Our target is ketohydroxyglutarate aldolase from Ornithinimicrobium cerasi: MTSRRVTVTVDDGHVDAVLDVAAELARRGMTVESVLQALGIVTGTADHPEELRDVPGVLSVDAEQDVRLAPPGADVQAAEVSPDG

We start from this antibody Fv: VH: EVQLQESGPSLVKPSQTLSLTCSVTGDSVSSKSWSWIRKFPGNKLEYMGYIKLDGYTRYHPSLKSRISITRDTSKNQYYLQLNSVTTEDTATYYCARIPLDYWGQGTSVTVSS VL: DIVLTQSPATLSVTPGDSVSLSCRASQSVVMFLHWYQQKSHESPRLLIKYANILESGIPSRFSGSGSGTDFTLSINSVETEDFGMYFCQQVHSTTETFGGGTKLEIK

Folding the sequences together gives this model.
Amino acid sequence: MTSRRVTVTVDDGHVDAVLDVAAELARRGMTVESVLQALGIVTGTADHPEELRDVPGVLSVDAEQDVRLAPPGADVQAAEVSPDG
Amino acid sequence: EVQLQESGPSLVKPSQTLSLTCSVTGDSVSSKSWSWIRKFPGNKLEYMGYIKLDGYTRYHPSLKSRISITRDTSKNQYYLQLNSVTTEDTATYYCARIPLDYWGQGTSVTVSS
Amino acid sequence: DIVLTQSPATLSVTPGDSVSLSCRASQSVVMFLHWYQQKSHESPRLLIKYANILESGIPSRFSGSGSGTDFTLSINSVETEDFGMYFCQQVHSTTETFGGGTKLEIK
């Protein structure tokens, strides 16, 4: 069980109801920490981020990836994440 | 205008099942989410549970073993069934539309031998 | 369950007074808190959504404020029709709960 940080983007067709979408995300198991209403962005944590994509009005769900260290002596490949901008 | 009206028995004996109906006009049961709330003597409100527009239900954990919320979209009604009632289930029962902007009048239910 | 504690339990005022009612949550509910009024022999009426959004048809003398764990319902210049019970409700968790209520009564 891993609670992951998530950022949810509300699609343009639901921007007027961002708080309603956020409330539905909470009912679906997201612990909501902030709502950027003008931007249509909801942030928080969830155990199962994949389940949030089914909420009406959700455009995307972006979950923070886990960072883990390999055991001593293992090859570690840390991919650099470059924002495409 | 949206209107909700509870109907059902006002007196139920202990160990029986309480069954209530909420009749909805001015809105479609299939297009919204609907809840049951009760108010105990002493003004304590309890959110009992709800049924969403997709049919998903969620119940208060203390009631989970004995509550059922269902709907009949062809009659534009939804229902509460509470099994194995005791005198502690005596309350005024309300149906309401989520986000609780429209409520029924409430129906008083007494559980007594 | 998130516990909502409302205070005071009873508030006695004269029409024309301005008052504030408190709702405190046992953990953060961000802004997912609603306020309801219930007068004698009536069903509850939604007043405020999401901490501070006034419901359509509710007089502007009602307002809400707060976030996280501390919330306030304010009534500017109480009118005779405002006496009754006031409840807060959180919709942040999957088990939604109500506060115990504040009774607003005439002094």

The site combines a helical face, running from L19 and D20 through A23 to the charged E24, R27 and R28, with a strand carrying V32, E33 and V35. Antibody residues are marked VH or VL and numbered sequentially along each chain; the others belong to the target. Every structure and binding effect here is computed, not measured. We compare each design with the parent, meaning the best design so far.

We begin with VL V30I + VL Y50L, which our model estimates greatly diminishes binding. In the parent, the valine touches E33, while the tyrosine lies against L19, D20 and A23 and hydrogen-bonds to D20. The variant cannot be placed reliably. Leucine cannot make that hydrogen bond, though either mutation could be responsible.

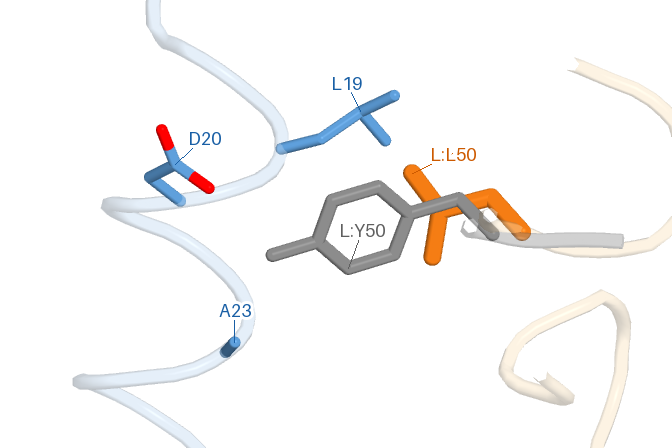
VL Y50L is overlaid on the parent's pose, old side chain gray and new orange, with target L19, D20 and A23 blue. Throughout, dashed lines are the polar contacts of just the one model drawn; some don't hold up in repeat predictions, and the text doesn't count them.

The VL I53L + VL V91P variant is predicted to bind less strongly. The original residues only graze L19 and A26, respectively, and no dependable complex emerges. Those contacts explain little, although proline might distort CDR-L3.

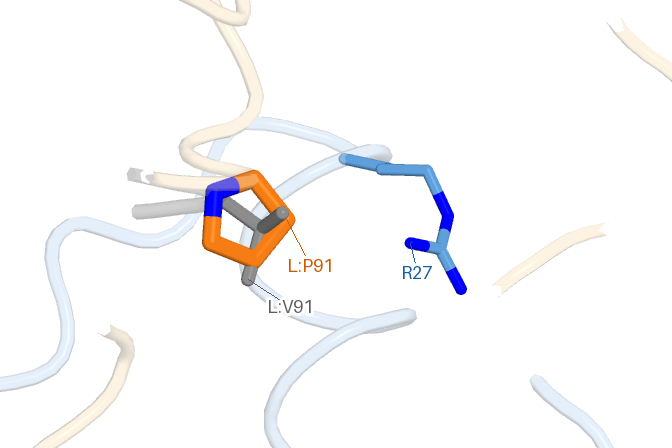
VL V91P near R27, on the parent's pose.

The VL Y50A variant is predicted to lose much of its affinity. Its placement is uncertain, but this mutation stands alone. Alanine removes both ring and hydroxyl, suggesting that the tyrosine's hold on the helix anchors the interface.

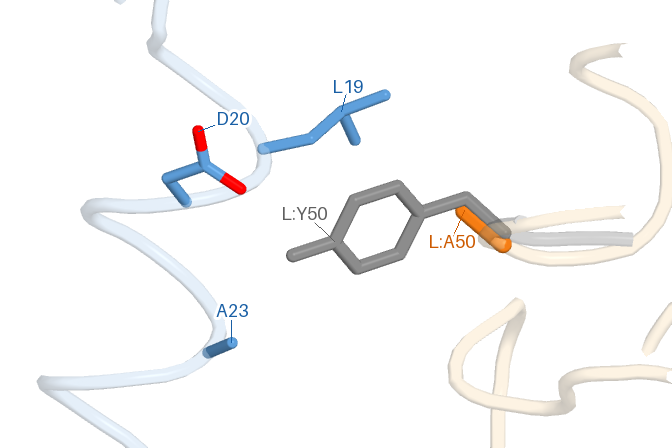
VL Y50A near L19, D20 and A23, on the parent's pose.

With VL V91R, computed affinity falls far below the parent's. Valine scarcely reaches A26, and the variant finds no convincing pose. A long, positive side chain may be hard to accommodate near R27.

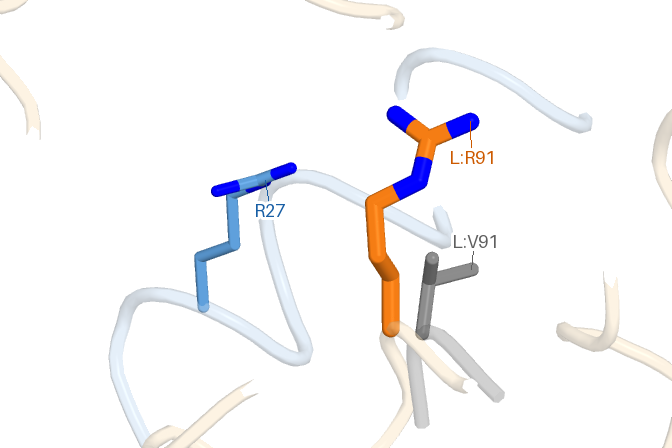
VL V91R beside R27.

For VL Y50D + VL E96V, our model estimates diminished binding. The pair swaps the tyrosine for an acid beside D20 and removes the glutamate's salt bridge to R27. Both look unfavorable, but without a trustworthy pose we cannot say why the loss is milder than with VL Y50A.

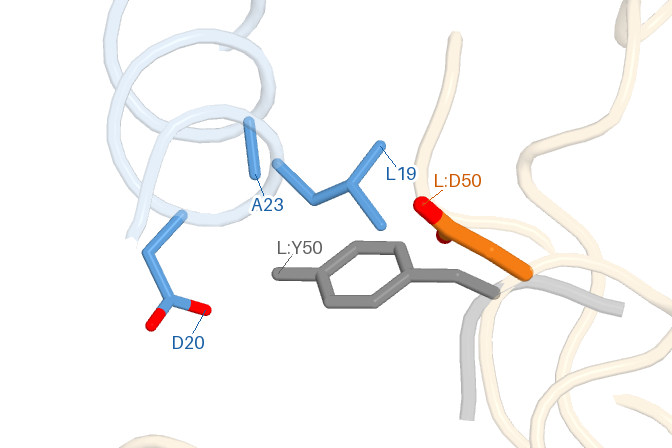
VL Y50D near L19, D20 and A23, on the parent's pose.

The VL F32G + VL T94I variant is predicted to bind far less strongly. Phenylalanine spans helix and strand, touching A22, A23, V32 and V35, while threonine rests against R27. The new arrangement is unresolved, but glycine would plausibly leave that hydrophobic patch uncovered.

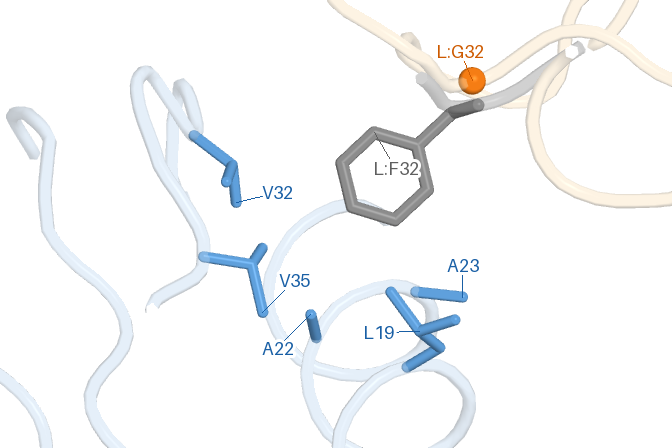
VL F32G near A22, A23, V32 and V35, on the parent's pose.

The VL F32M + VL E96D variant is expected to lose affinity. Again, we have no reliable structure. Flexible methionine may fit the patch less well than the ring, or the shorter acid may struggle to reach R27.

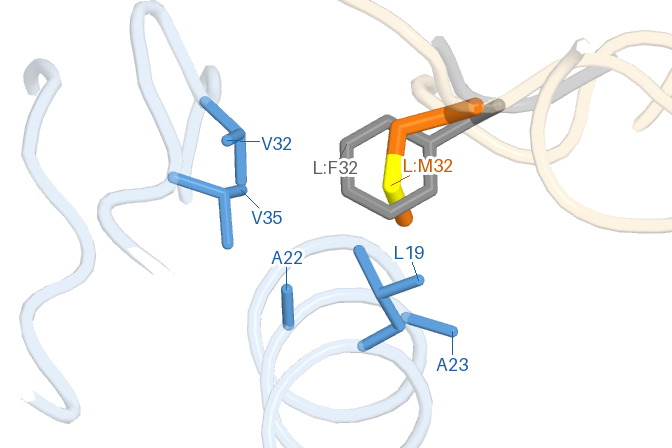
VL F32M among A22, A23, V32 and V35.

With VH S33D, predicted affinity increases, and this design becomes the parent. Serine has no steady target contact. Aspartate sits near the similarly charged E24, and VH Y50 loosens its contact with R27. These changes do not explain the gain; longer-range attraction to R27 is only a possibility.

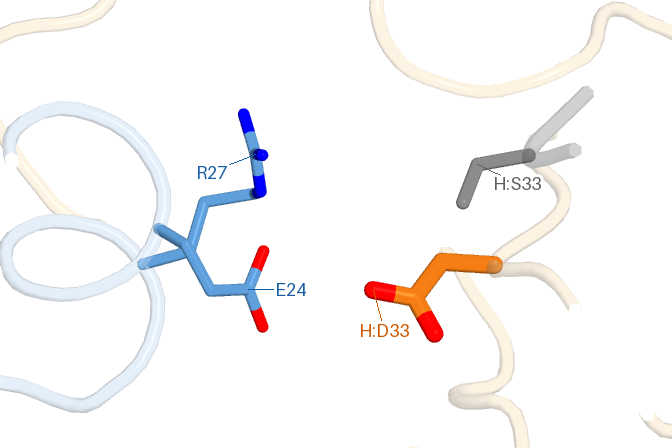
VH S33D beside E24 and R27.

Our model estimates that VL V30A diminishes binding. Valine brushes V32 and E33, whereas alanine brushes only V32. Meanwhile, VL M31 loses contact with L19, and VL H92 loses its hydrogen bond to the V32 backbone. So a residue with little direct contact may matter by positioning its neighbors.

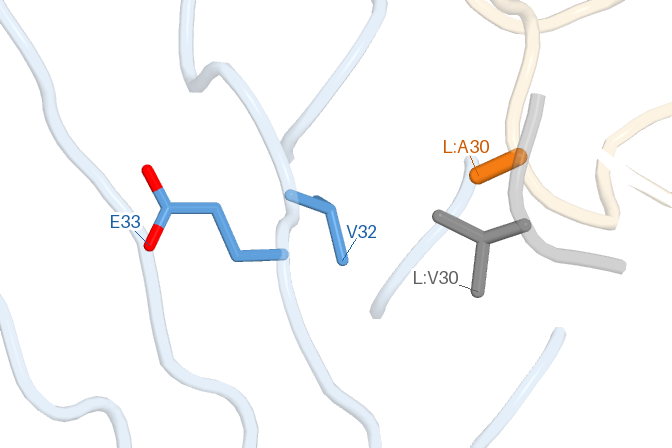
VL V30A beside V32 and E33.

The VH Y50Q + VL Y50L variant is expected to bind much less strongly. In this parent, VH Y50 only skims R27, but VL Y50 hydrogen-bonds to both D20 and the L19 backbone. No credible pose results. Given VL Y50A, the light-chain mutation is the likelier cause.

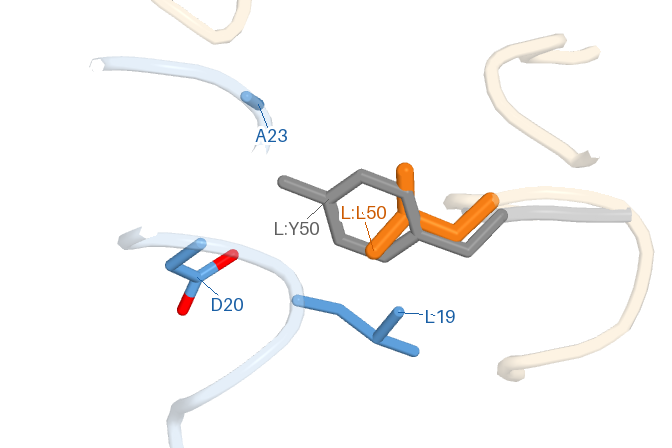
VL Y50L near L19, D20 and A23, on the parent's pose.

The VH Y50H + VL F32Y variant loses a great deal of predicted affinity. Histidine replaces a glancing contact with R27, and tyrosine brings a hydroxyl to the nonpolar patch around A23 and V32. That hydroxyl may be crowded or lack a partner, but with paired mutations and no settled pose, this is conjecture.

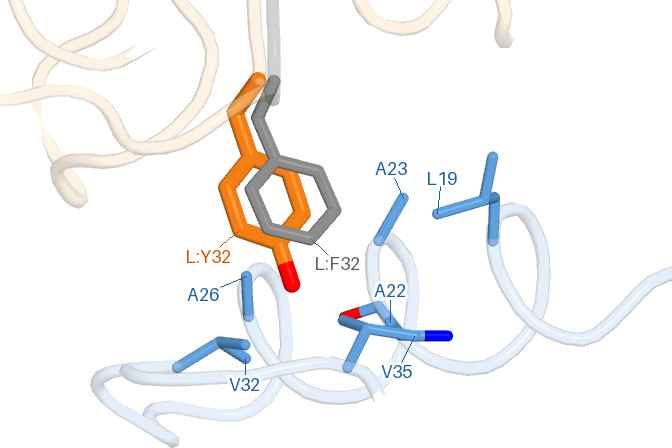
VL F32Y near A22, A23, V32 and V35, on the parent's pose.

With VH Y50F, computed affinity roughly matches the parent's. Phenylalanine sits more firmly against R27, and VH D54 gains a salt bridge to R28. However, VH K52 approaches the similarly charged R27, and VL Y50 loses its bond to the L19 backbone. These effects may cancel, and the parent stays.

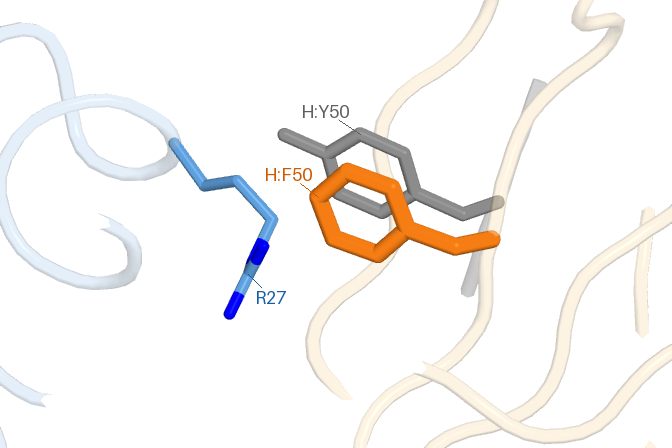
VH Y50F beside R27.

For VH D33R + VL M31L, our model estimates sharply diminished binding. The aspartate lies near E24, and the methionine covers L19 and V35. Arginine might pair with E24, yet the variant cannot be positioned with confidence. Repulsion from R27, added bulk or a poorer fit by leucine could each contribute.

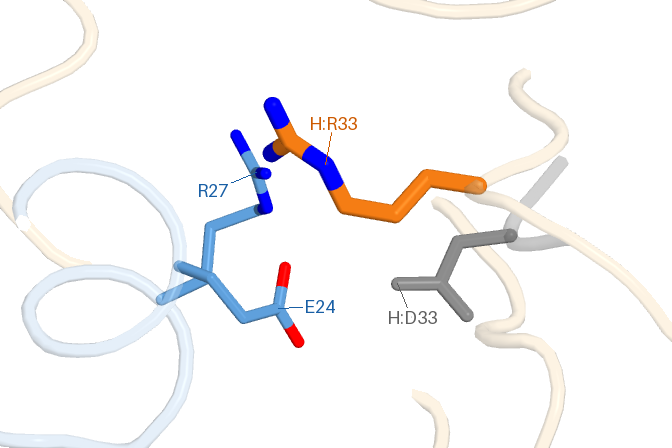
VH D33R near E24 and R27, on the parent's pose.

The VH R58Q + VL K49Y variant is expected to bind less strongly. VH position 58 grazes R27 before and after, and framework position VL 49 makes no steady contact either way. VH Y50, VH K52 and VH Y56 actually gain packing against the helix, so the contacts leave this loss unexplained.

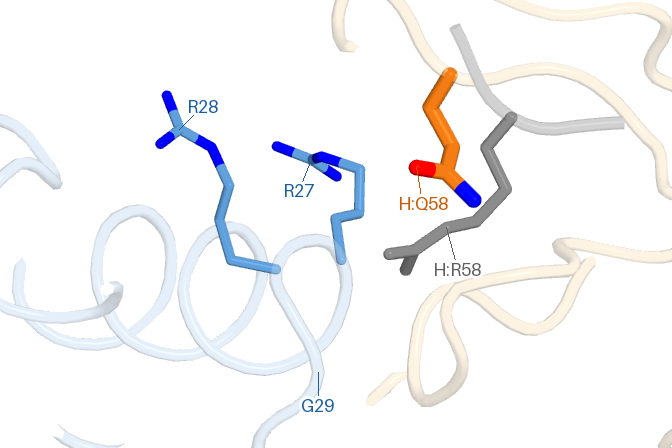
VH R58Q beside R27, R28 and G29.

The VL F32L + VL T94R variant is predicted to gain affinity, and we carry both mutations forward. Leucine keeps only the V32 contact from the ring's broader footprint. Where threonine leans on R27, arginine hydrogen-bonds to its backbone and touches G29. Either mutation could supply the gain.

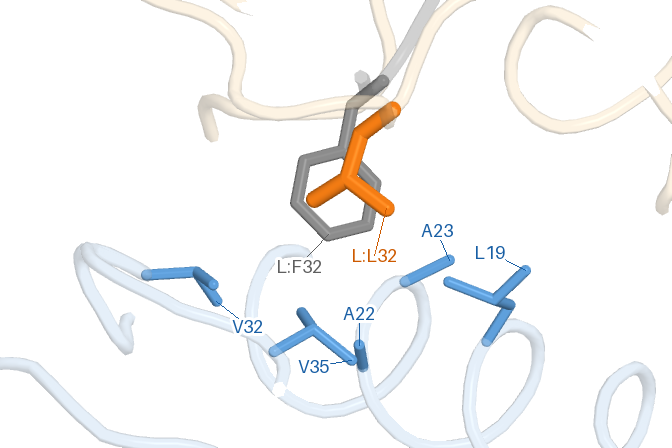
VL F32L among A22, A23, V32 and V35.

With VH D33N + VL I53Y, modelled affinity decreases. Asparagine removes the negative charge near E24 and makes no steady contact. Tyrosine turns a faint touch on L19 into packing and hydrogen-bonds to Q37. Both look helpful, but the result fits the earlier hint that VH D33 contributes something its contacts do not reveal.

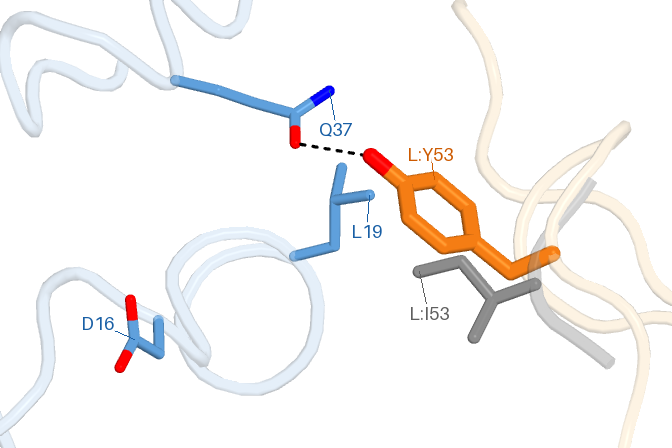
VL I53Y beside D16, L19 and Q37.

Our model estimates that VH K52A + VL R94T boosts binding, so both are kept. Lysine forms a salt bridge with E24 but sits near the positive R28; alanine just brushes both. The restored threonine trades arginine's contacts for packing against R27. VH Y50 now contacts and hydrogen-bonds to E24, and VH L53 reaches P56. Removing lysine may relieve repulsion and let CDR-H2 settle closer, although that mutation is never tested alone.

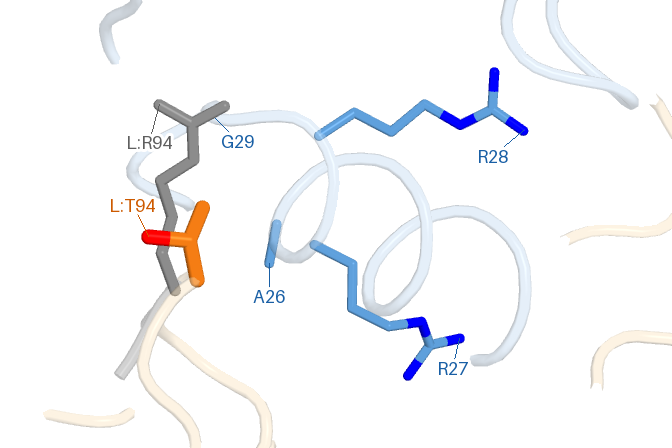
VL R94T beside A26, R27, R28 and G29.

That gives us the best design overall, carrying VH S33D + VH K52A + VL F32L, with a confidently modelled interface and far better predicted binding than the start: VH: EVQLQESGPSLVKPSQTLSLTCSVTGDSVSSKDWSWIRKFPGNKLEYMGYIALDGYTRYHPSLKSRISITRDTSKNQYYLQLNSVTTEDTATYYCARIPLDYWGQGTSVTVSS VL: DIVLTQSPATLSVTPGDSVSLSCRASQSVVMLLHWYQQKSHESPRLLIKYANILESGIPSRFSGSGSGTDFTLSINSVETEDFGMYFCQQVHSTTETFGGGTKLEIK

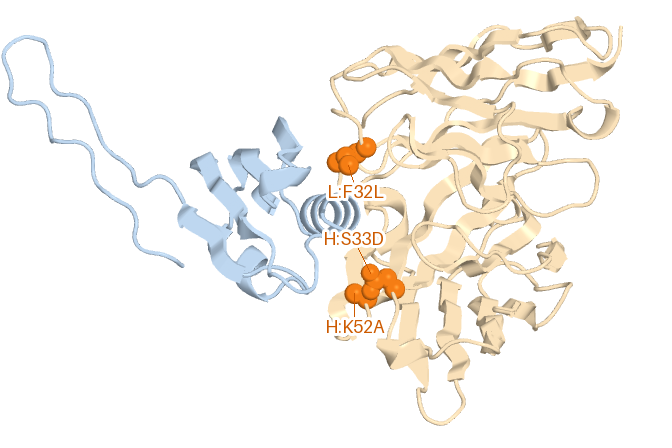
The whole complex, target pale blue and binder pale orange, with side chains that differ from the start as orange spheres.

So what does this target want? At one end of the helix, the predictions favor tyrosine at VL 50, offering a ring to L19 and A23 and a hydrogen bond to D20. Toward the strand, they favor nonpolar side chains at VL V30, VL M31 and VL L32, with VL H92 bonding to the V32 backbone. Both phenylalanine and leucine serve at VL 32, while glycine, methionine and tyrosine appear only in pairs that fare worse.

Around R27 and R28, the predictions favor acids supported by packing. VL E96 and VH D54 supply salt bridges, VH R58 bonds to the backbone, and VH Y56, VH I98 and VL T94 lie against the arginines. They also favor aspartate at VH 33, tyrosine or phenylalanine at VH 50 and, more tentatively, a small neutral residue at VH 52.

They argue against replacing VL Y50, trimming VL V30 or putting arginine at VL 91, and, less directly, against giving up the acids at VH 33 and VL 96.